Scientist: How can a nanobody grip a patch where acidic and basic side chains lie among exposed backbone and hydrophobic strands? That is the problem posed by this NFACT RNA-binding domain-containing protein from a viral metagenome.

The target sequence: MPRIIQKYIDSLKVEIEYHVGQNAKDNIDILHTSRDNDIWFHIDGEASCHVIAKTNDIVTSNKKQLGHIVSQGAVLCKQFSKFKSAKDVPIVYTKVCNVTPTEKVGQVIATNTKIITI

The starting nanobody: QVQLVESGGGVVQPGRSLRLSCAASGSIFRINTMGWYRQAPGKQRELVASIRIIGGSTNYADSVKGRFTISRDNSKNTMYLQMNSLKPEDTAVYYCYAKYMPAYGSDEDNYEDYWGQGTQVTVSS

Modelled complex:
Amino acid sequence: MPRIIQKYIDSLKVEIEYHVGQNAKDNIDILHTSRDNDIWFHIDGEASCHVIAKTNDIVTSNKKQLGHIVSQGAVLCKQFSKFKSAKDVPIVYTKVCNVTPTEKVGQVIATNTKIITI
Amino acid sequence: QVQLVESGGGVVQPGRSLRLSCAASGSIFRINTMGWYRQAPGKQRELVASIRIIGGSTNYADSVKGRFTISRDNSKNTMYLQMNSLKPEDTAVYYCYAKYMPAYGSDEDNYEDYWGQGTQVTVSS
């Protein structure tokens, strides 16, 4: 079962729902239940949990608000990984519409990706 | 898609030092580990040193422990091998390598190796 975590994003004054996979099946299930403008997160270069920010219907008015959503998703991705205590962990993210499952359960191809290092 | 370019090889006398560099370019996403292998004439390619990108843990062949140091510049996608107290038996072509994830996965069984072209290190009097 994936983790479902609510995080208050102060710049938006709302809670954003994040889904965190706990295994390969969870990681694919959270993708299949996501929508095109949700945001997907993963650690770059390492196997990790997948994180989805349920933001498809969230309207941001500026880059600062989007940045806070992304920062929180990256923190969760790192927190629930083997690298929670490591320095300078690269977290890749993109919109779910840019994420395509492969034949292997819990594995995806992602395009139009960006990195946030935490 | 990742391109690895080695530099810093050459001819040196025993007891001297060399510093090898490996620059990674192209699509540098999804790199797990970088390192150095070497191959002497008539021998199999052997691991010299490796460094994990996240966390920076290192691994060294017994034959180079205490003499060689692997490091990485996080800002330049460049890896270095400092080779001190060189011996004739260190003579080899040194290859940079990277362990790379072709796709984002949940398990650690999806990596490929990429190799540089090699740089010659010759230790002789």
């Amino acid at each position: 079962m994936p983790r479902i975590i609510q995080k208050y994003i102060d710049s938006l004054k709302v809670e954003i729902e994040y889904h965190v996979g706990q295994n390969a099946k969870d990681n694919i299930d959270i993708l299949h239940t996501s929508r095109d403008n949700d945001i997907w997160f993963h650690i770059d270069g390492e196997a990790s949990c997948h994180v989805i920010a349920k933001t498809n219907d969230i309207v941001t008015s500026n880059k600062k608000q989007l940045g806070h959503i992304v920062s929180q998703g990256a923190v969760l991705c790192k927190q629930f990984s083997k690298f929670k205590s490591a320095k300078d962990v690269p977290i890749v993210y993109t919109k779910v519409c840019n994420v395509t499952p492969t034949e292997k359960v819990g594995q995806v191809i992602a395009t139009n990706t960006k990195i946030i290092t935490i | 898609q990742v391109q690895l370019v080695e530099s810093g090889g050459g001819v040196v006398q025993p007891g001297r030092s060399l510093r090898l560099s490996c620059a990674a370019s192209g699509s540098i996403f999804r790199i797990n580990t970088m390192g150095w292998y070497r191959q002497a004439p008539g021998k199999q390619r052997e691991l010299v040193a490796s460094i994990r990108i996240i966390g920076g843990s290192t691994n060294y062949a017994d034959s180079v422990k205490g003499r060689f140091t692997i490091s990485r510049d996080n800002s330049k996608n460049t890896m270095y091998l400092q080779m001190n107290s060189l011996k004739p038996e260190d003579t080899a072509v040194y290859y940079c390598y990277a362990k790379y994830m072709p796709a984002y996965g949940s398990d650690e069984d999806n990596y490929e190796d990429y190799w540089g072209q090699g740089t010659q290190v010759t230790v002789s009097s």

Colleague: All structures and binding outcomes here are computational predictions, not measurements. Numbering is sequential along each chain, with no antibody scheme. Initially, the binder's CDR3 lays Tyr104 against target Trp40, His42, Val92 and Ala110, while its CDR1 and CDR2 meet the target's acidic loop bearing Asp44 and Glu46.

Scientist: What comes of Ile54→Val in CDR2 with Asp107→Tyr in CDR3?

Colleague: The modelled interface improves, making this the working design. Valine keeps isoleucine's packing against target Glu46, Phe83, Val89 and Pro90. Asp107 only grazed target Ala47, whereas tyrosine rests on Ala24 and Lys104 and hydrogen-bonds to the Val105 backbone. Either mutation could contribute.

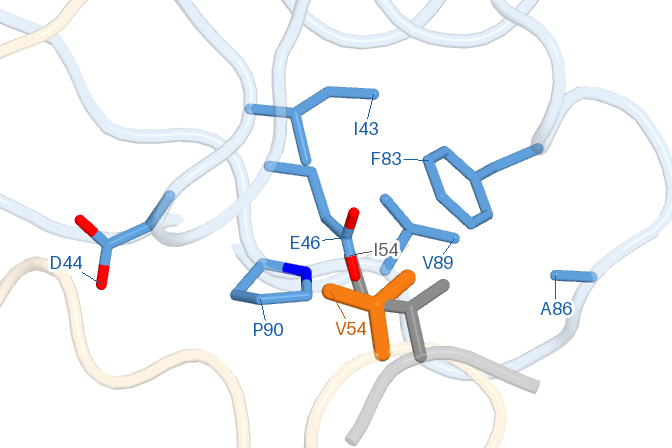
Ile54→Val near target Glu46, Phe83, Val89 and Pro90, with the old side chain gray, the new orange and target residues blue. Dashes in these pictures mark polar contacts in a single prediction; the discussion ignores those that don't recur across predictions.

Scientist: And Tyr107→Glu with Glu108→Asp, both in CDR3?

Colleague: The pair is predicted to be tolerated, scoring about level, so the working design stays. Glutamate gives up tyrosine's packing and hydrogen bond, while the shorter Asp108 retains the salt bridge to target Lys82. Tyrosine's contacts may therefore be dispensable.

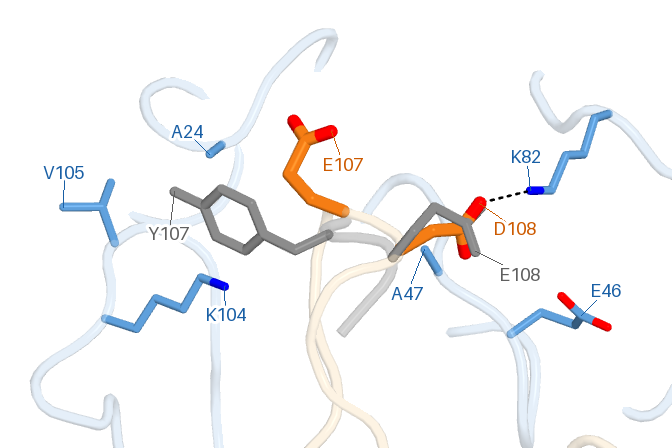
Tyr107→Glu and Glu108→Asp with target Ala24, Ala47, Lys82 and Lys104.

Scientist: Suppose CDR3 takes Met101→Leu, Tyr107→Asp and Glu108→Asp.

Colleague: That is predicted to be severely damaging, with no reliable placement of the binder. Both aspartates have appeared in docked designs, so suspicion falls on replacing the flexible methionine, which lay against target Gly45 and Glu46, though nothing isolates it.

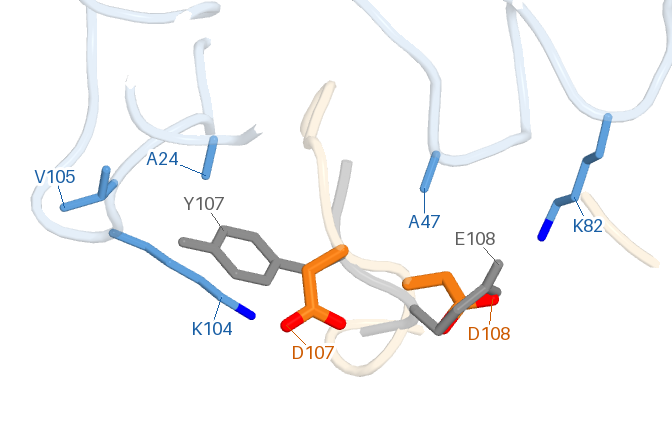
Tyr107→Asp and Glu108→Asp with target Ala24, Ala47, Lys82 and Lys104.

Scientist: What about Ala103→Tyr, Gly105→Ser and Tyr107→Asp in the same loop?

Colleague: Together they are predicted to strengthen binding, and all are carried forward. Alanine touched only target Gln107; Tyr103 also covers Thr102 and Ile109. Ser105 preserves glycine's backbone hydrogen bonds to target His42 and Ser48 and adds packing on Gln107. Asp107 exchanges tyrosine's contacts for a salt bridge with target Lys104. Binder Tyr111 also gains a hydrogen bond to the target's Ala47 backbone.

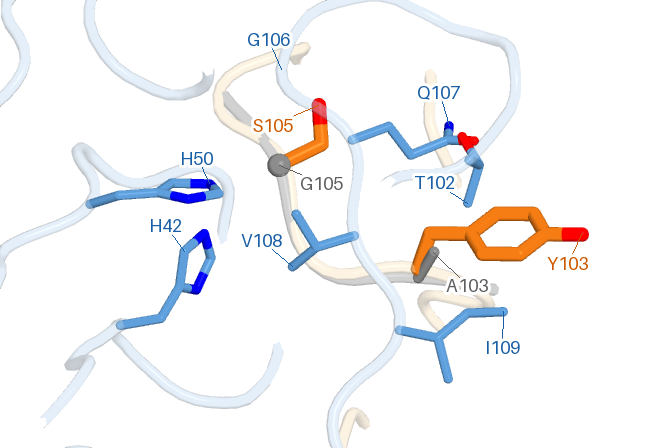
Gly105→Ser and Ala103→Tyr with target His42, Thr102, Gln107 and Ile109.

Scientist: How does Arg30→Tyr in CDR1 fare with Ser105→Asp?

Colleague: It scores far below the working design, without a credible modelled pose. Arg30 bonded to target Asp44 through its backbone, and Ser105 sat against His42, Ser48 and Gln107. A carboxylate may be hard to bury there, but the tyrosine could also be responsible.

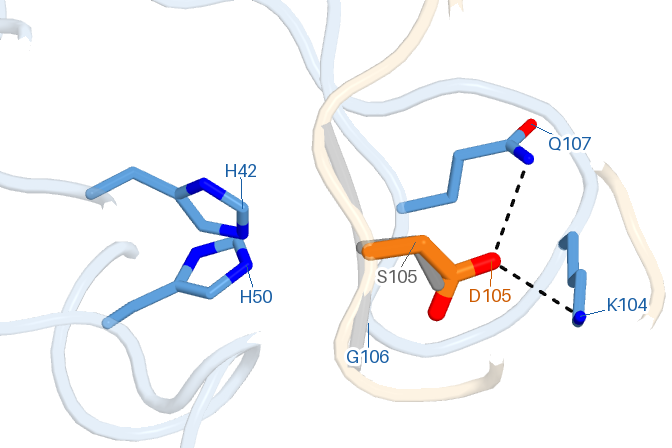
Ser105→Asp with target His42, His50, Gly106 and Gln107.

Scientist: Take Val54→Ile with Tyr103→Arg.

Colleague: This is expected to reduce affinity. Isoleucine touches the same residues as valine, and arginine keeps tyrosine's partners while adding a hydrogen bond to target Gln107. Elsewhere, though, binder Phe29 loses its packing on target Asp44 and Val92, and binder Tyr104 its hydrogen bond to Asp44, perhaps outweighing that gain.

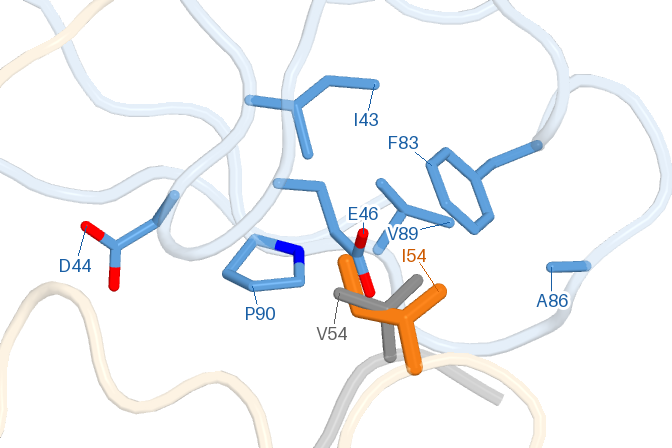
Val54→Ile with target Glu46, Phe83, Val89 and Pro90.

Scientist: And Met101→Tyr alongside Tyr111→Phe in CDR3?

Colleague: The modelled interface deteriorates. Tyr101 merely brushes target Gly45, where methionine packed on Gly45 and Glu46. Phe111 lacks the hydroxyl to bond with the target's Ala47 backbone, and binder Asp107 loses its salt bridge.

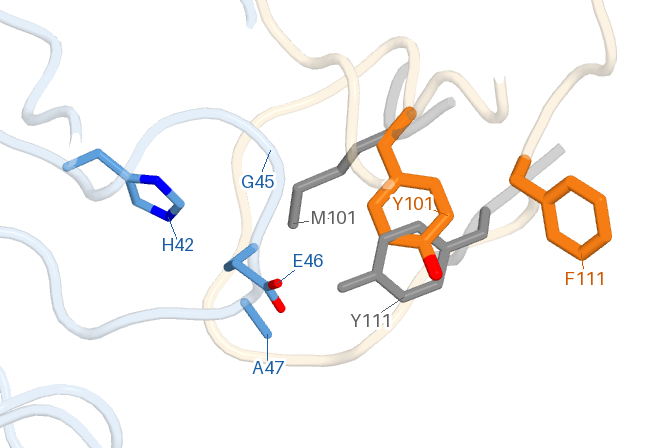
Met101→Tyr and Tyr111→Phe with target Gly45, Glu46 and Ala47.

Scientist: What happens with Arg52→Thr in CDR2 and Asp107→Asn?

Colleague: The variant scores below the working design. Both mutations remove a salt bridge: Arg52's with target Glu46, and Asp107's with target Lys104. Threonine makes no lasting contact, and asparagine only skims Ala47. Lost charge pairing is the likely cost.

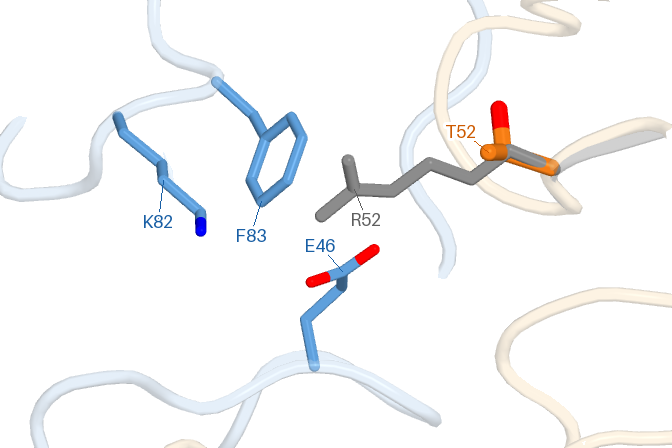
Arg52→Thr with target Glu46, Lys82 and Phe83.

Scientist: Consider Phe29→Leu in CDR1 with Gly55→Tyr in CDR2.

Colleague: They are predicted to weaken binding. Leucine keeps phenylalanine's contacts with target Asp44 and Ile115 but misses Val92 and Thr113. Tyr55 packs on target Phe83 and Ala86, where glycine made no steady contact, yet the loop may miss glycine's backbone freedom.

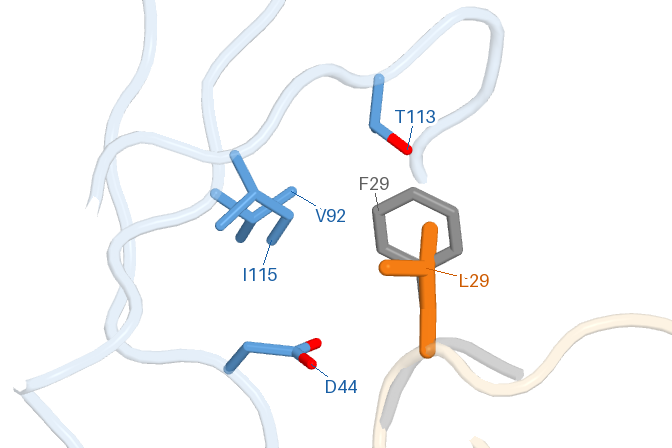
Phe29→Leu with target Asp44, Val92, Thr113 and Ile115.

Scientist: How about Tyr103→Lys and Ser106→Asp in CDR3?

Colleague: Predicted affinity falls. Lysine keeps tyrosine's packing partners. Aspartate trades serine's hydrogen bond with Asn27, on a target helix, for packing and a backbone bond at Ala24. Binder Tyr111 also loses its hydrogen bond, so the cause is unresolved.

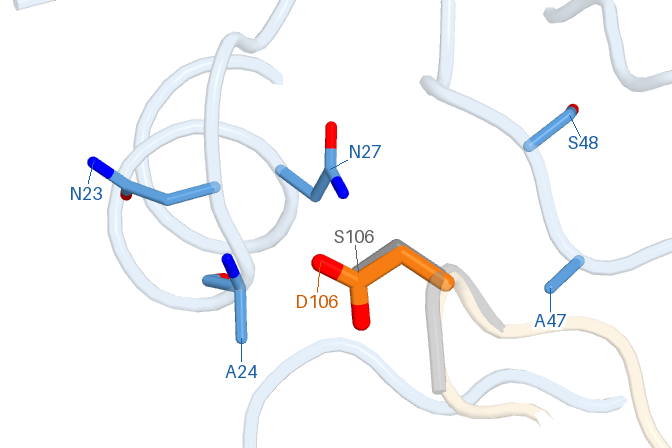
Ser106→Asp with target Asn23, Ala24 and Asn27.

Scientist: And Met101→Val, Ser105→Gly and Asp107→Ile?

Colleague: The modelled interface deteriorates sharply. The shorter Val101 retains target Gly45 but loses Glu46. Gly105 keeps the His42 bond but loses Ser48 and Gln107, and Ile107 cannot form the salt bridge with target Lys104. The losses plausibly add up.

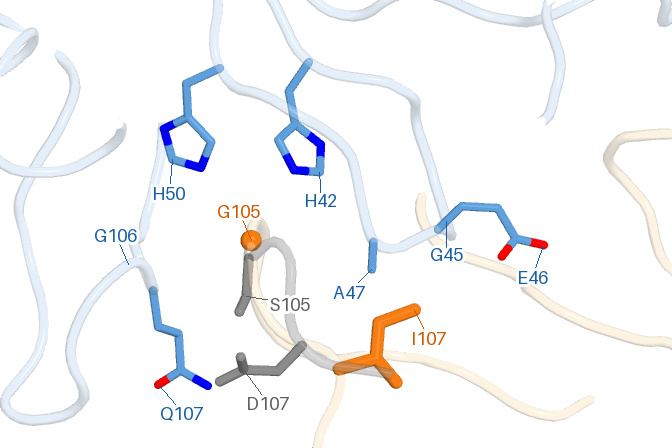
Ser105→Gly and Asp107→Ile with target His42, Ala47 and Gln107.

Scientist: What of Ser105→Gly, Ser106→Phe and Tyr111→Glu?

Colleague: That combination is expected to reduce affinity greatly. Gly105 keeps the backbone bonds but no longer touches target Gln107. Phe106 spreads over target Gln22, Asn23, Asn27, Ser48 and Cys49, a largely polar patch, giving up serine's hydrogen bond. Glu111 loses the Ala47 bond and adds negative charge, possibly unwelcome by this acidic loop.

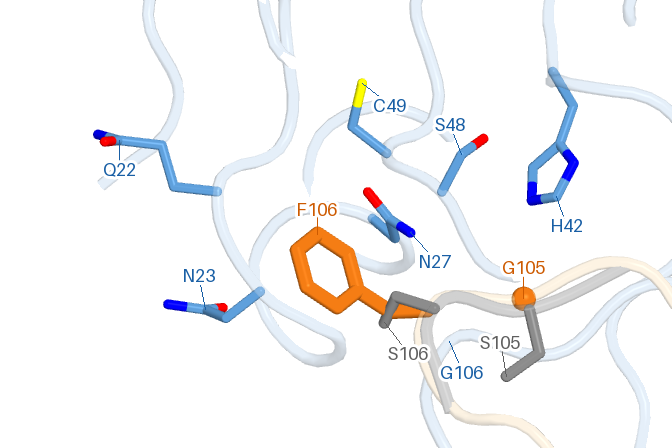
Ser106→Phe and Ser105→Gly with target Asn23, Asn27, His42 and Ser48.

Scientist: Next, Phe29→Ile, Val54→Phe and Tyr103→His, across the CDRs?

Colleague: The variant scores far lower, and its docking is too uncertain to read contacts. A ring might crowd valine's place beside target Val89 and Pro90, but the other mutations also alter packing residues.

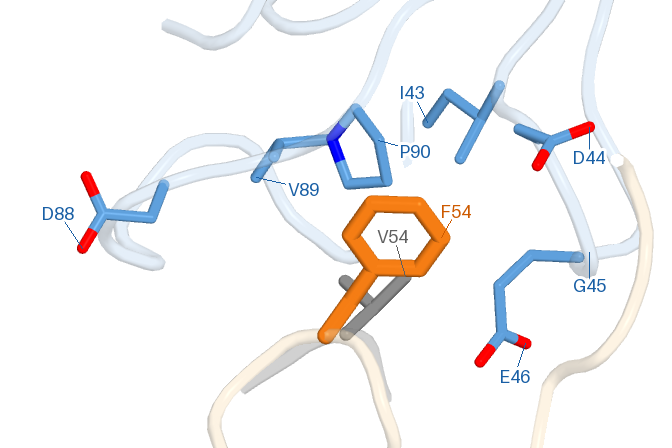
Val54→Phe, laid onto the earlier design's pose, with target Glu46, Val89 and Pro90.

Scientist: What do Met101→Leu, Tyr103→Gly and Ser105→Gly do?

Colleague: They are predicted to be very damaging, leaving no dependable binding geometry. The glycines remove side chains that packed on target Gln107 and may loosen CDR3. Leu101 again accompanies a lost pose, though never as the sole mutation.

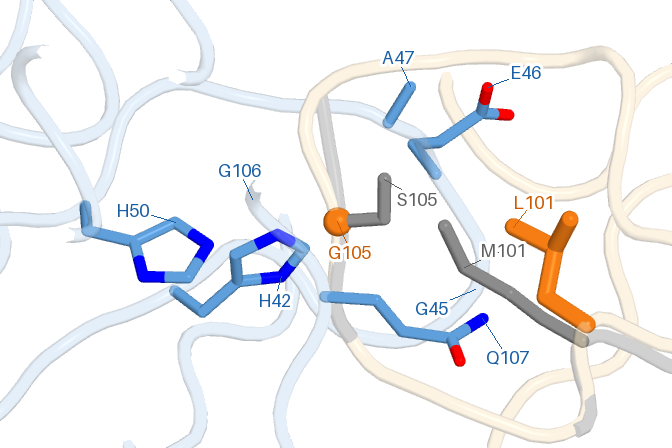
Ser105→Gly and Met101→Leu with target His42, Gly45, Glu46 and Gln107.

Scientist: And Val54→Phe with Ser105→Asp?

Colleague: Predicted binding weakens drastically, and no convincing complex emerges. Each mutation replaces a small interface residue, and each appeared in an earlier variant that lost its pose. Crowding or charge burial could explain it.

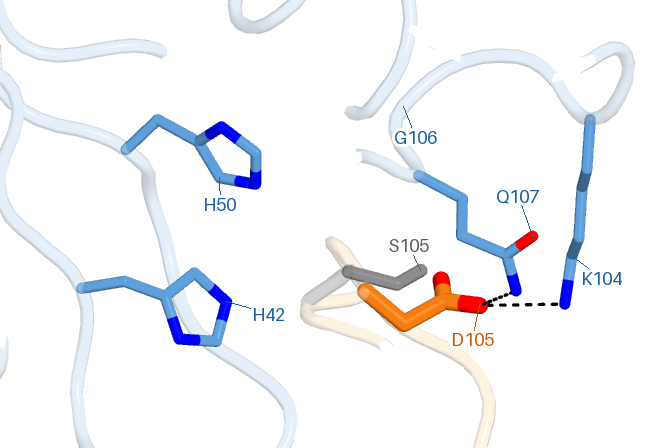
Ser105→Asp with target His42, His50, Lys104 and Gln107.

Scientist: What about Phe29→His with Asp109→Ile in CDR3?

Colleague: This pair is predicted to be advantageous and joins the working design. Histidine keeps only target Ile115 of phenylalanine's partners. Asp109 hardly reached target Lys104, whereas isoleucine packs on Ala47, a sensible match for a methyl group. Binder Tyr104 gains packing on target Val108 but loses its Asp44 bond, Tyr111 bonds to the Gly45 backbone, and Tyr103 retains only Gln107. With such mixed changes, neither mutation earns the credit alone.

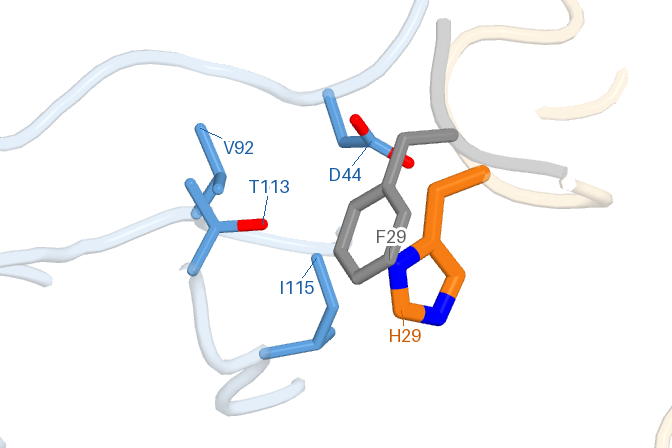
Phe29→His with target Asp44, Val92, Thr113 and Ile115.

Scientist: And Arg52→Lys with Tyr103→Phe?

Colleague: That scores below the working design. Lysine keeps the salt bridge to target Glu46, and phenylalanine touches target Ile109 as well as Gln107. However, binder Tyr104 loses its Val108 packing and Tyr111 its Gly45 bond, suggesting that conservative mutations can shift the loop.

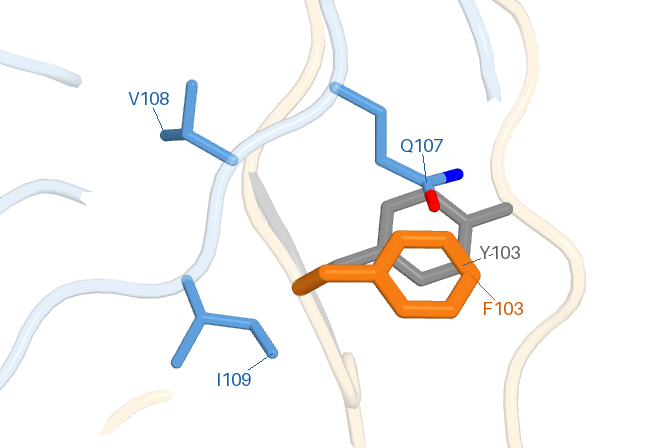
Tyr103→Phe with target Gln107, Val108 and Ile109.

Scientist: Which design comes out best overall?

Colleague: The one carrying Phe29→His, Ile54→Val, Ala103→Tyr, Gly105→Ser and Asp109→Ile. It scores far above the start, with a confidently predicted interface.

Its sequence: QVQLVESGGGVVQPGRSLRLSCAASGSIHRINTMGWYRQAPGKQRELVASIRIVGGSTNYADSVKGRFTISRDNSKNTMYLQMNSLKPEDTAVYYCYAKYMPYYSSDEINYEDYWGQGTQVTVSS

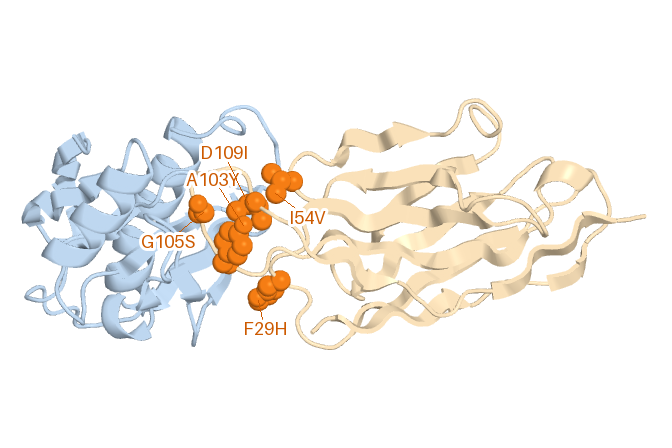
The final complex, target pale blue and binder pale orange, with side chains that differ from the start as orange spheres.

Scientist: So what does this target want from a binder?

Colleague: The predictions favor a CDR3 that pairs with exposed target backbone. Binder Tyr104, never mutated, packs on the strands and bonds to Val108, while a small, neutral Ser105 bonds to His42 and Ser48. Beside them, Tyr103 covers target Gln107 and Ser106 offers Asn27 a hydroxyl.

Along the target's Asp44 to Ala47 loop, they favor the binder's Arg30 backbone, polar Asn32, positive Arg52, flexible Met101, hydrophobic Ile109 and hydrogen-bonding Tyr111. Compact Val54 suits the patch by target Val89 and Pro90, and His29 rests on Ile115.

Since mutations came in groups, the warnings are inferences: avoid a ring at binder position 54, an acid at 105, bulk at 106, and replacing Met101 or Arg52. Extra contacts alone do not guarantee better predicted binding.